Redesigning a minibinder for a Giardia SGF29 domain protein

The target is the SGF29 C-terminal domain-containing protein from Giardia.

Target sequence: MQKGQSVVAYVKVPYDDEMCWILANLIEVESTDGTCVVEDIVEEQPNMKRESYRVSSKHVVKFPQRGAEYKAGDRVLAVWYETNTQNWTSILYPATVLQAYPSTSIPSSVVVKLRYDGDPKISYINALWVIAAPEL

Starting binder: RPPPLWEIELTEEEQREIREMVNGGFDKMIKQIKKDNGDDDDDDDEIDSLKQFFQQLQHLYKLILKQQ

Predicted complex (target, then binder):
Amino acid sequence: MQKGQSVVAYVKVPYDDEMCWILANLIEVESTDGTCVVEDIVEEQPNMKRESYRVSSKHVVKFPQRGAEYKAGDRVLAVWYETNTQNWTSILYPATVLQAYPSTSIPSSVVVKLRYDGDPKISYINALWVIAAPEL
Amino acid sequence: RPPPLWEIELTEEEQREIREMVNGGFDKMIKQIKKDNGDDDDDDDEIDSLKQFFQQLQHLYKLILKQQ
């Protein structure tokens, strides 16, 4: 991983008791102790600076993961598309892949059919917004 | 204050795939899904999910056009 890269990171945000996976930019890598610093891609409040977090490198994953192939049963994290705002979230949510549809151009998935944990409804999402669920 | 997923630059191949999906590829994918499931295609929740996915494709296509 290189400085300036887009990533997904497992962090505790200041306003929530639970850890979550966020979209972030990698701003520093400390290879000697296995940590990095990531910066959230969004401000939580207008006119405030983006939050930064020092995290274990084991809790940081490249995003997007180009060339990934998904199959039924895979555990993933996926960006949610919010119809009310007509935009994707900056938090990724856990889901199970039901089926994936391949690209004809490269060996990768293009569309993923999945079910988010706790959601009775199935969803379709672009494979660019999906990553394999990291081991914690 | 929507999150800026468009800060992630798409490759030319990804842009082409999205363009092709909007311009007929989605309809072909729907037909293939119906073939794979047989003639049992009256699941309203799945139809809603596919409509939302097409909205996502159209949103991505608009972002691609603005990046030019």

No measurements stand behind these structures or binding outcomes; all are predictions.

The first mutant changes binder glutamate 14 to aspartate and serine 49 to alanine. Glu14 forms a salt bridge with target Arg66, while Ser49 hydrogen-bonds to the target's Ile122 backbone. The pair is predicted to be affinity-enhancing and becomes the running best. Asp14 keeps the bridge, and Ala49 still rests against target Ile122 and Tyr124, so the serine's hydrogen bond appears dispensable.

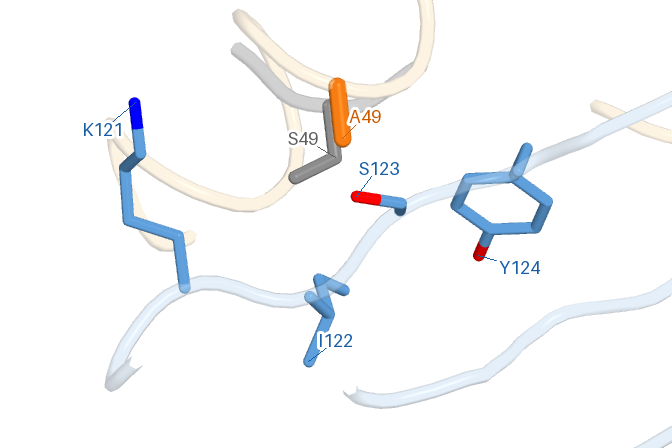
Serine 49 to alanine near target Ile122 and Tyr124, with the old side chain gray, the new one orange and target residues blue. Each close-up shows one of several predicted models, with close polar atoms joined by dashes; some don't hold up in repeat predictions, and the text doesn't count them.

Next come aspartate 14 to tryptophan, alanine 49 to aspartate, leucine 50 to isoleucine and phenylalanine 53 to tryptophan. Asp14 pairs with target Arg66, and the others meet target Tyr124. Predicted binding is greatly diminished, with no reliable placement of the binder. Lost charge pairing, or extra bulk and charge against a hydrophobic patch, could be responsible.

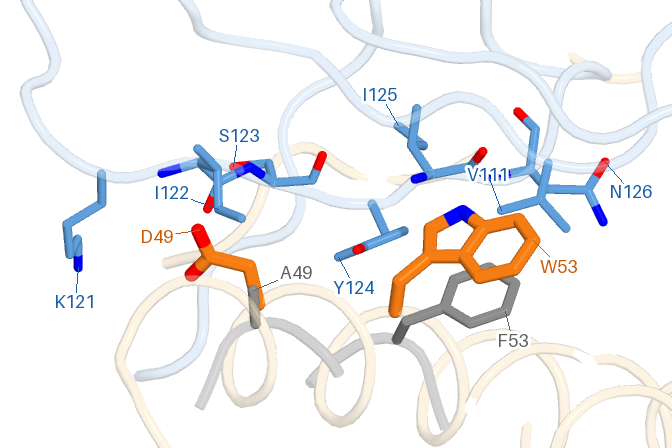
Phenylalanine 53 to tryptophan and alanine 49 to aspartate, overlaid on the earlier pose near target Val111, Ile122 and Tyr124.

Another mutant takes glutamate 13 to methionine and aspartate 14 to glutamine. Of the two, only Asp14 holds the target, at Arg66 and Leu128. Introducing them lowers predicted affinity. Met13 finds no lasting partner, and Gln14 offers Arg66 only a hydrogen bond, suggesting that the negative charge matters.

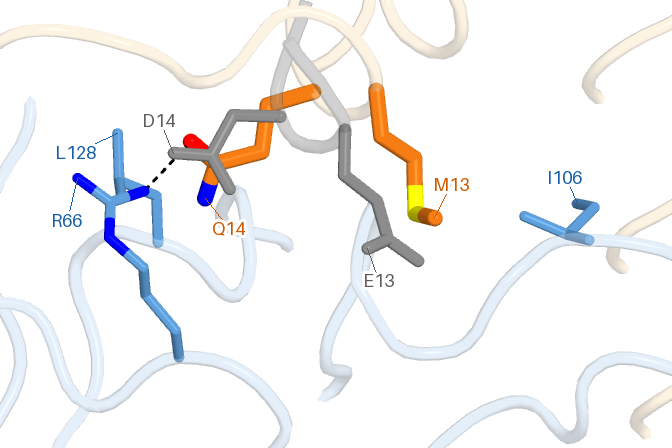
Aspartate 14 to glutamine and glutamate 13 to methionine, with target Arg66 and Leu128.

Now glutamate 17 goes to threonine, phenylalanine 53 to tyrosine, glutamine 56 to arginine and leucine 60 to aspartate. In order, the originals touch target Val110, Val111 through to the Tyr124 strand beside it, Tyr81, and Trp88 and Trp129. The set is predicted to be strongly affinity-reducing, and its pose is unresolved. Putting an acid against target tryptophans is one plausible cause among several.

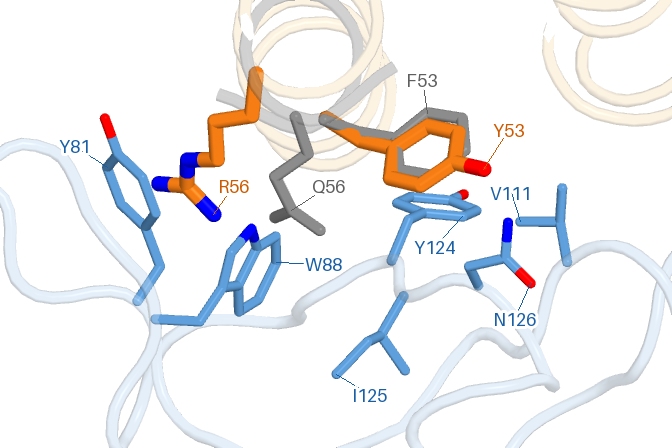
Phenylalanine 53 to tyrosine and glutamine 56 to arginine, with target Tyr81, Trp88, Val111 and Tyr124.

The next replacements are prolines 2 and 3 to phenylalanine, glutamate 46 to aspartate and leucine 63 to glutamine. The prolines lie along the target's Asn87 to Ser90 stretch, Glu46 pairs with target Lys113, and Leu63 has no steady partner. Modelled binding is enhanced, making this the running best.

Phe2 spreads over target Glu82, Asn87, Trp88 and Thr89. Phe3 reaches target Leu23, Ile41 and Val42, and forms a backbone hydrogen bond with Trp88. Binder Arg1 gains one with target Ser90, while Asp46 keeps its salt bridge. Proline lacks a backbone NH, so removing it may let the binder's tip pair with this strand, though no replacement is tested alone.

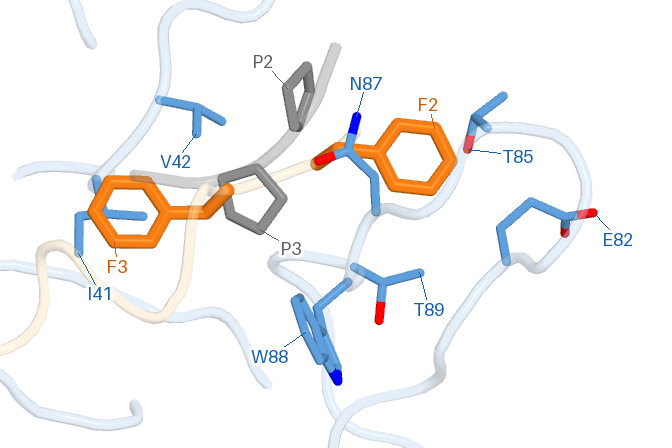
Prolines 2 and 3 to phenylalanine, with target Ile41, Val42, Glu82, Asn87 and Trp88.

Then come isoleucine 8 to tryptophan, methionine 29 to glutamate, leucine 50 to phenylalanine and phenylalanine 53 to arginine. Ile8 touches target Pro64, and the rest gather around target Tyr124. Introducing these sharply lowers predicted affinity and leaves no trustworthy pose. Charged groups probably suit that hydrophobic surface poorly, although the larger rings may also crowd their neighbors.

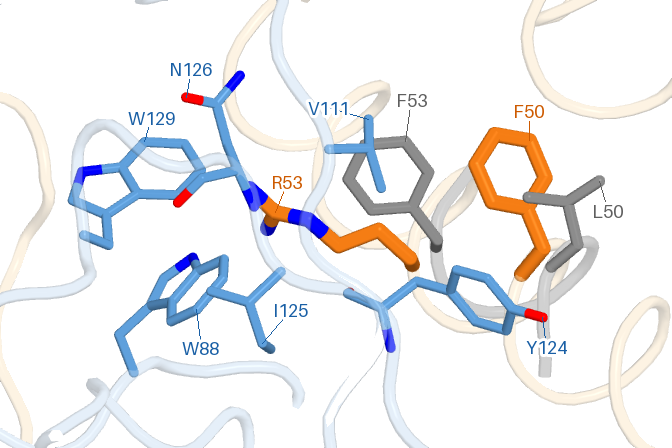
Phenylalanine 53 to arginine and leucine 50 to phenylalanine, with target Val111, Tyr124 and Ile125.

A further mutant changes phenylalanine 3 to methionine and isoleucine 8 to tyrosine. Phe3 covers target Leu23, Ile41 and Val42, with Ile8 against target Pro64. The prediction is strongly affinity-reducing. Met3 keeps the backbone bond but turns toward target Val79 and Trp129, while Tyr8 meets Ile41 and Phe63. These contacts do not readily explain the drop.

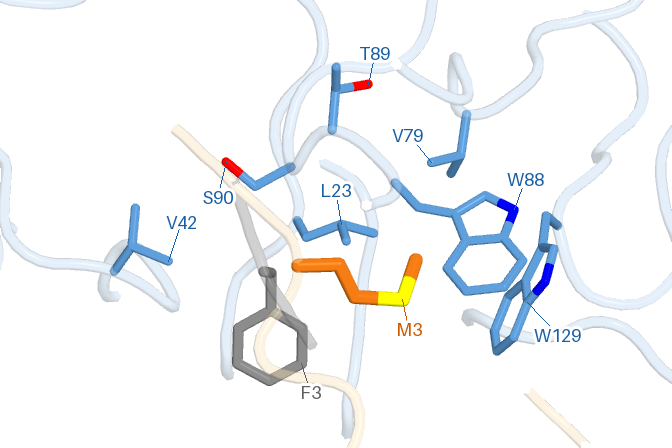
Phenylalanine 3 to methionine, with target Leu23, Val79, Trp88 and Trp129.

Next are leucine 5 to isoleucine, aspartate 14 to phenylalanine, methionine 21 to alanine and isoleucine 33 to tyrosine. Leu5 touches target Trp88 and Trp129, Asp14 pairs with target Arg66, Met21 meets target Val111, and Ile33 grazes target Tyr101 and Tyr124. Computed binding is diminished. Ile5 adds target Phe63 and Val79, Ala21 meets Ser108, Tyr33 meets Tyr101, and Phe14 lies on Leu128 and Trp129. Losing the acid at 14 may again hurt, even though binder Glu9 takes over the bridge to Arg66.

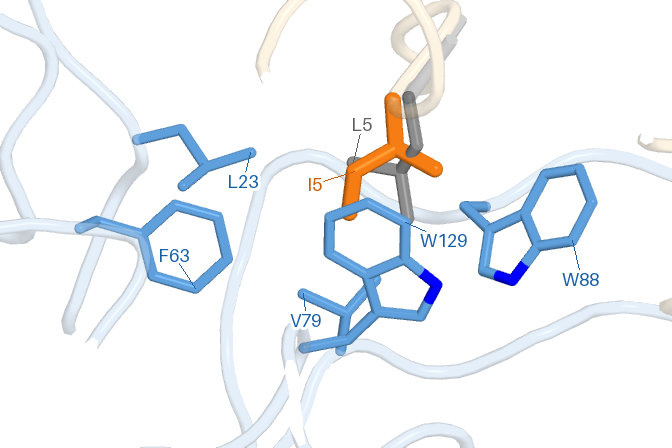
Leucine 5 to isoleucine, with target Phe63, Val79, Trp88 and Trp129.

Now aspartate 36 goes to glutamate and leucine 60 to glycine. Asp36 hydrogen-bonds to target Gln99, and Leu60 sits against target Trp88 and Trp129. Introducing the pair greatly lowers predicted affinity. Glu36 trades its bond for contact with target Tyr101, and Gly60 hardly reaches Trp88. Glycine likely leaves the tryptophans less covered and may loosen the helix.

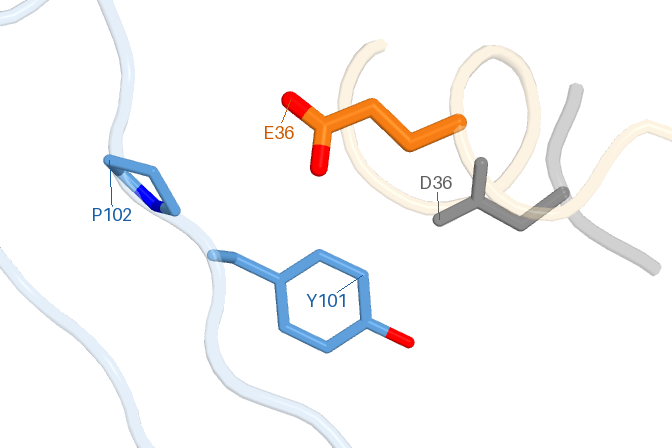
Aspartate 36 to glutamate near target Tyr101 and Pro102, with the old binder overlaid on the new pose.

Another mutant takes glutamate 9 to glycine and glutamate 17 to methionine. Glu9 makes a backbone hydrogen bond to target Arg66, while Glu17 only brushes target Ser108 and Val110. This pair is predicted to be affinity-enhancing and becomes the running best. Met17 settles onto Val110, plausibly a better match for a nonpolar surface. Gly9 gives up the bond, but loop flexibility may help binder Ile8 reach target Ser6 and Phe63.

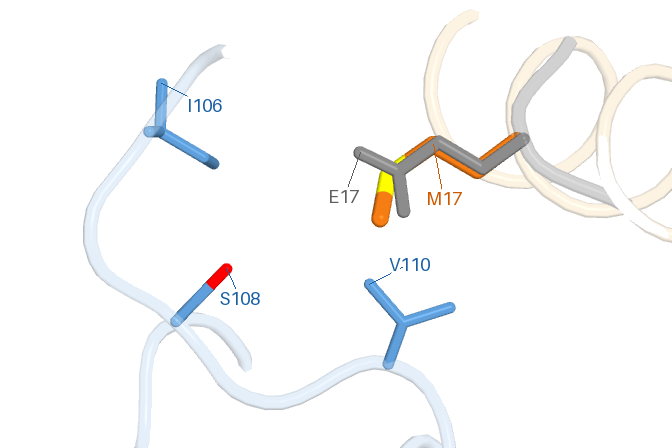
Glutamate 17 to methionine, with target Ser108 and Val110.

The next replacements are methionine 29 to glutamine and glutamine 55 to glutamate. Met29 touches target Tyr101 and Tyr124, while Gln55 has no regular partner. Predicted binding is diminished. Gln29 keeps Tyr101 and hydrogen-bonds to the target's Pro102 backbone but loses Tyr124, and Glu55 stays unengaged. These aromatic rings seem to prefer a nonpolar neighbor.

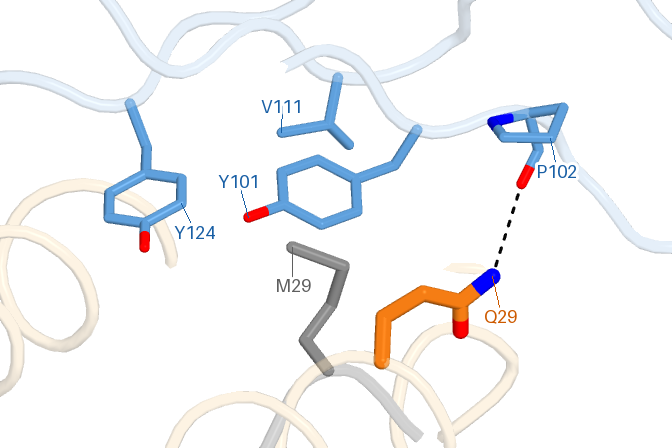
Methionine 29 to glutamine, with target Tyr101, Pro102 and Tyr124.

Then come phenylalanine 53 to leucine and leucine 60 to alanine. Phe53 spans target Val111, Tyr124, Ile125 and Asn126, and Leu60 touches target Trp88 and Trp129. Introducing both lowers modelled affinity steeply. Leu53 loses Asn126 and Ala60 loses Trp129, so the smaller side chains probably underfill their sites.

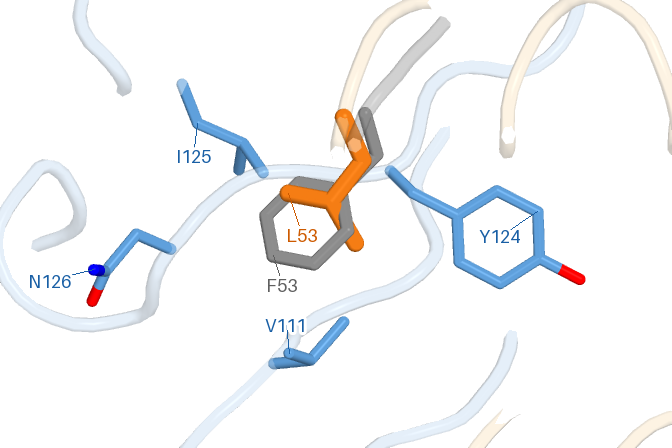
Phenylalanine 53 to leucine, with target Val111, Tyr124, Ile125 and Asn126.

Phenylalanine 53 to leucine returns, now with aspartate 46 to alanine. Besides Phe53's patch, this involves Asp46's salt bridge to target Lys113 and hydrogen bond to target Tyr124. The combination is predicted to be strongly affinity-reducing. Ala46 can make neither bond, and Leu53 again misses target Asn126. Either loss could account for the result.

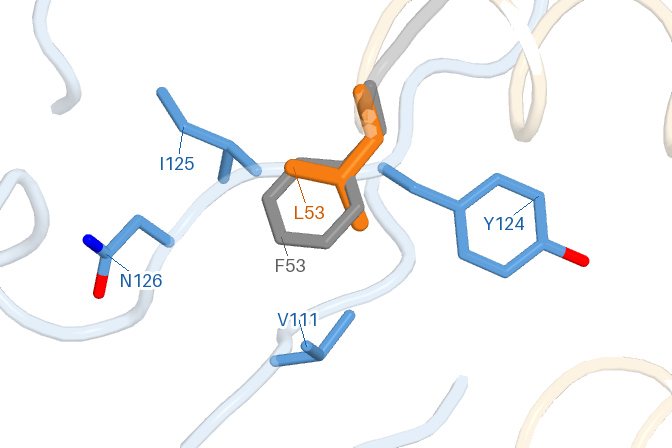
Phenylalanine 53 to leucine in this mutant, beside target Val111 and Tyr124 through Asn126.

Next, arginine 1 goes to glutamine and isoleucine 8 to glutamate. Arg1 forms salt bridges with target Asp40 and Glu44 and hydrogen-bonds to Ser90, while Ile8 touches target Ser6, Phe63 and Trp129. Computed binding is greatly diminished. The pose shifts, leaving Gln1 skimming target Gln86 and Asn87, and Glu8 loosely near Gly4. The tip has likely lost both a charged and a hydrophobic anchor.

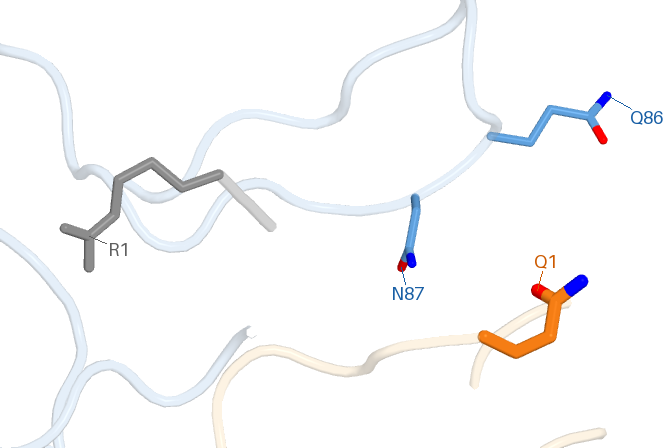
Arginine 1 to glutamine near target Gln86 and Asn87, with the old binder overlaid on the new pose.

A further mutant changes leucine 5 to phenylalanine and isoleucine 33 to glycine. Leu5 lies against target Trp88 and Trp129, while Ile33 just reaches target Tyr124. Introducing these markedly lowers predicted affinity. Phe5 holds no stable contact, Gly33 only grazes target Tyr101, and binder Phe3 moves from target Ile41 and Val42 toward the tryptophans. The new ring may not fit, and glycine may weaken its helix.

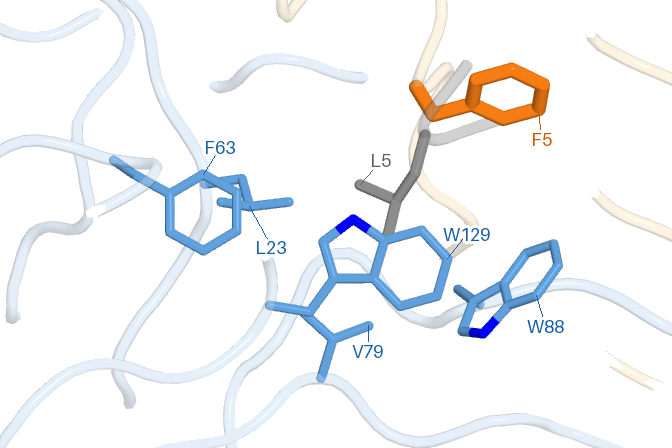
Leucine 5 to phenylalanine, with target Phe63, Trp88 and Trp129.

Now arginine 1 goes to glutamate and histidine 59 to asparagine. Arg1 pairs with target Asp40 and Glu44, and His59 hydrogen-bonds to the target's Gln86 backbone. The prediction is strongly affinity-reducing. Both new residues make only glancing contacts, and binder Trp6 and Leu60 lose target Trp88. Like glutamine, glutamate cannot supply the positive charge this acidic patch seems to favor.

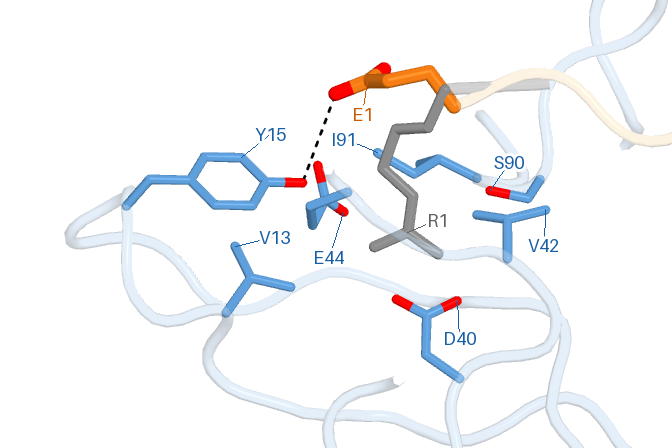
Arginine 1 to glutamate, with target Asp40, Glu44 and Ser90.

The next pair is phenylalanine 2 to leucine and aspartate 44 to glutamate. Phe2 covers target Glu82, Thr85, Asn87, Trp88 and Thr89, while binder Asp44 has no steady partner. Predicted binding is much diminished. Binder Glu44 stays unengaged, and Leu2 keeps everything except Trp88. A broad ring may matter here, though binder Met29 also loses target Tyr101 and Tyr124.

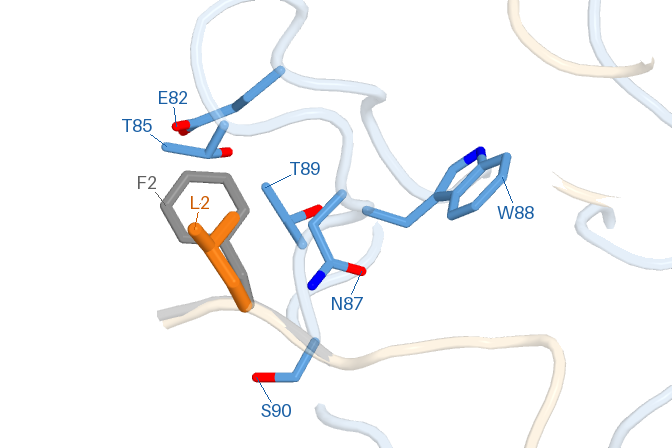
Phenylalanine 2 to leucine, with target Glu82, Thr85, Asn87, Trp88 and Thr89.

Another mutant takes threonine 11 to aspartate and aspartate 45 to isoleucine. The originals only skim target Arg66 and Ile122, respectively. Introducing them greatly lowers predicted affinity. Asp11 gains a salt bridge to Arg66, and Ile45 brushes target Lys113 and Tyr124. Some contacts slip elsewhere, including binder Ile8 with target Trp129, but the size of the drop is unexplained.

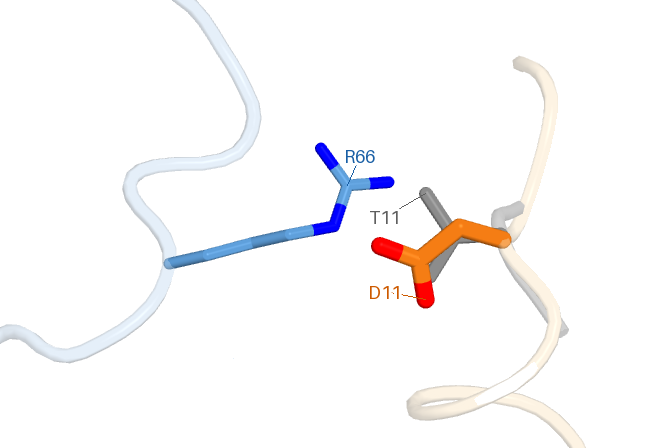
Threonine 11 to aspartate, with target Arg66.

The overall best, predicted to bind far better than the start and with a confidently modelled interface, carries Phe2, Phe3, Gly9, Asp14, Met17, Asp46, Ala49 and Gln63.

Final binder: RFFPLWEIGLTEEDQRMIREMVNGGFDKMIKQIKKDNGDDDDDDDDIDALKQFFQQLQHLYKQILKQQ

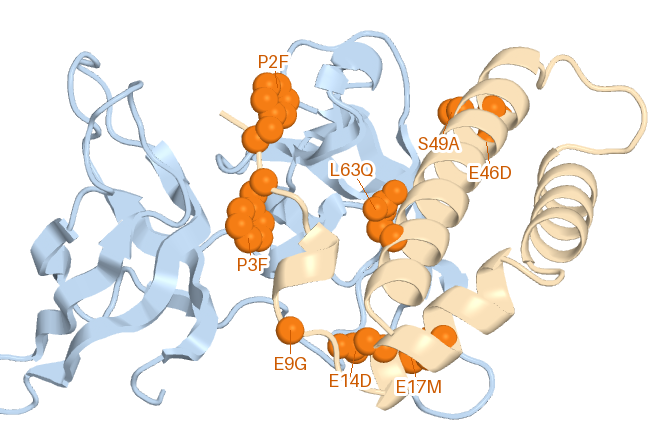
The final complex, with the target pale blue, the binder pale orange and side chains that differ from the start as orange spheres.

Since replacements always come in groups, each position's role is an inference. The predictions favor a binder tip that pairs its backbone with target Trp88 and Ser90, with arginine at 1 facing target Asp40 and Glu44 and phenylalanines at 2 and 3. They favor leucines at 5 and 60 and isoleucine at 8 around target Trp88 and Trp129. Near target Tyr124 they favor phenylalanine at 53, methionine at 29, leucine at 50 and a small residue at 49, with methionine at 17 covering target Val110. Aspartates at 14 and 46 suit target Arg66 and Lys113.

The predictions disfavor removing those charges, putting polar groups on the hydrophobic patches, or shrinking Leu60. Every mutant that replaces Phe53 fares far worse, as does every one that replaces Ile8, and an extra salt bridge is no guarantee of better predicted binding.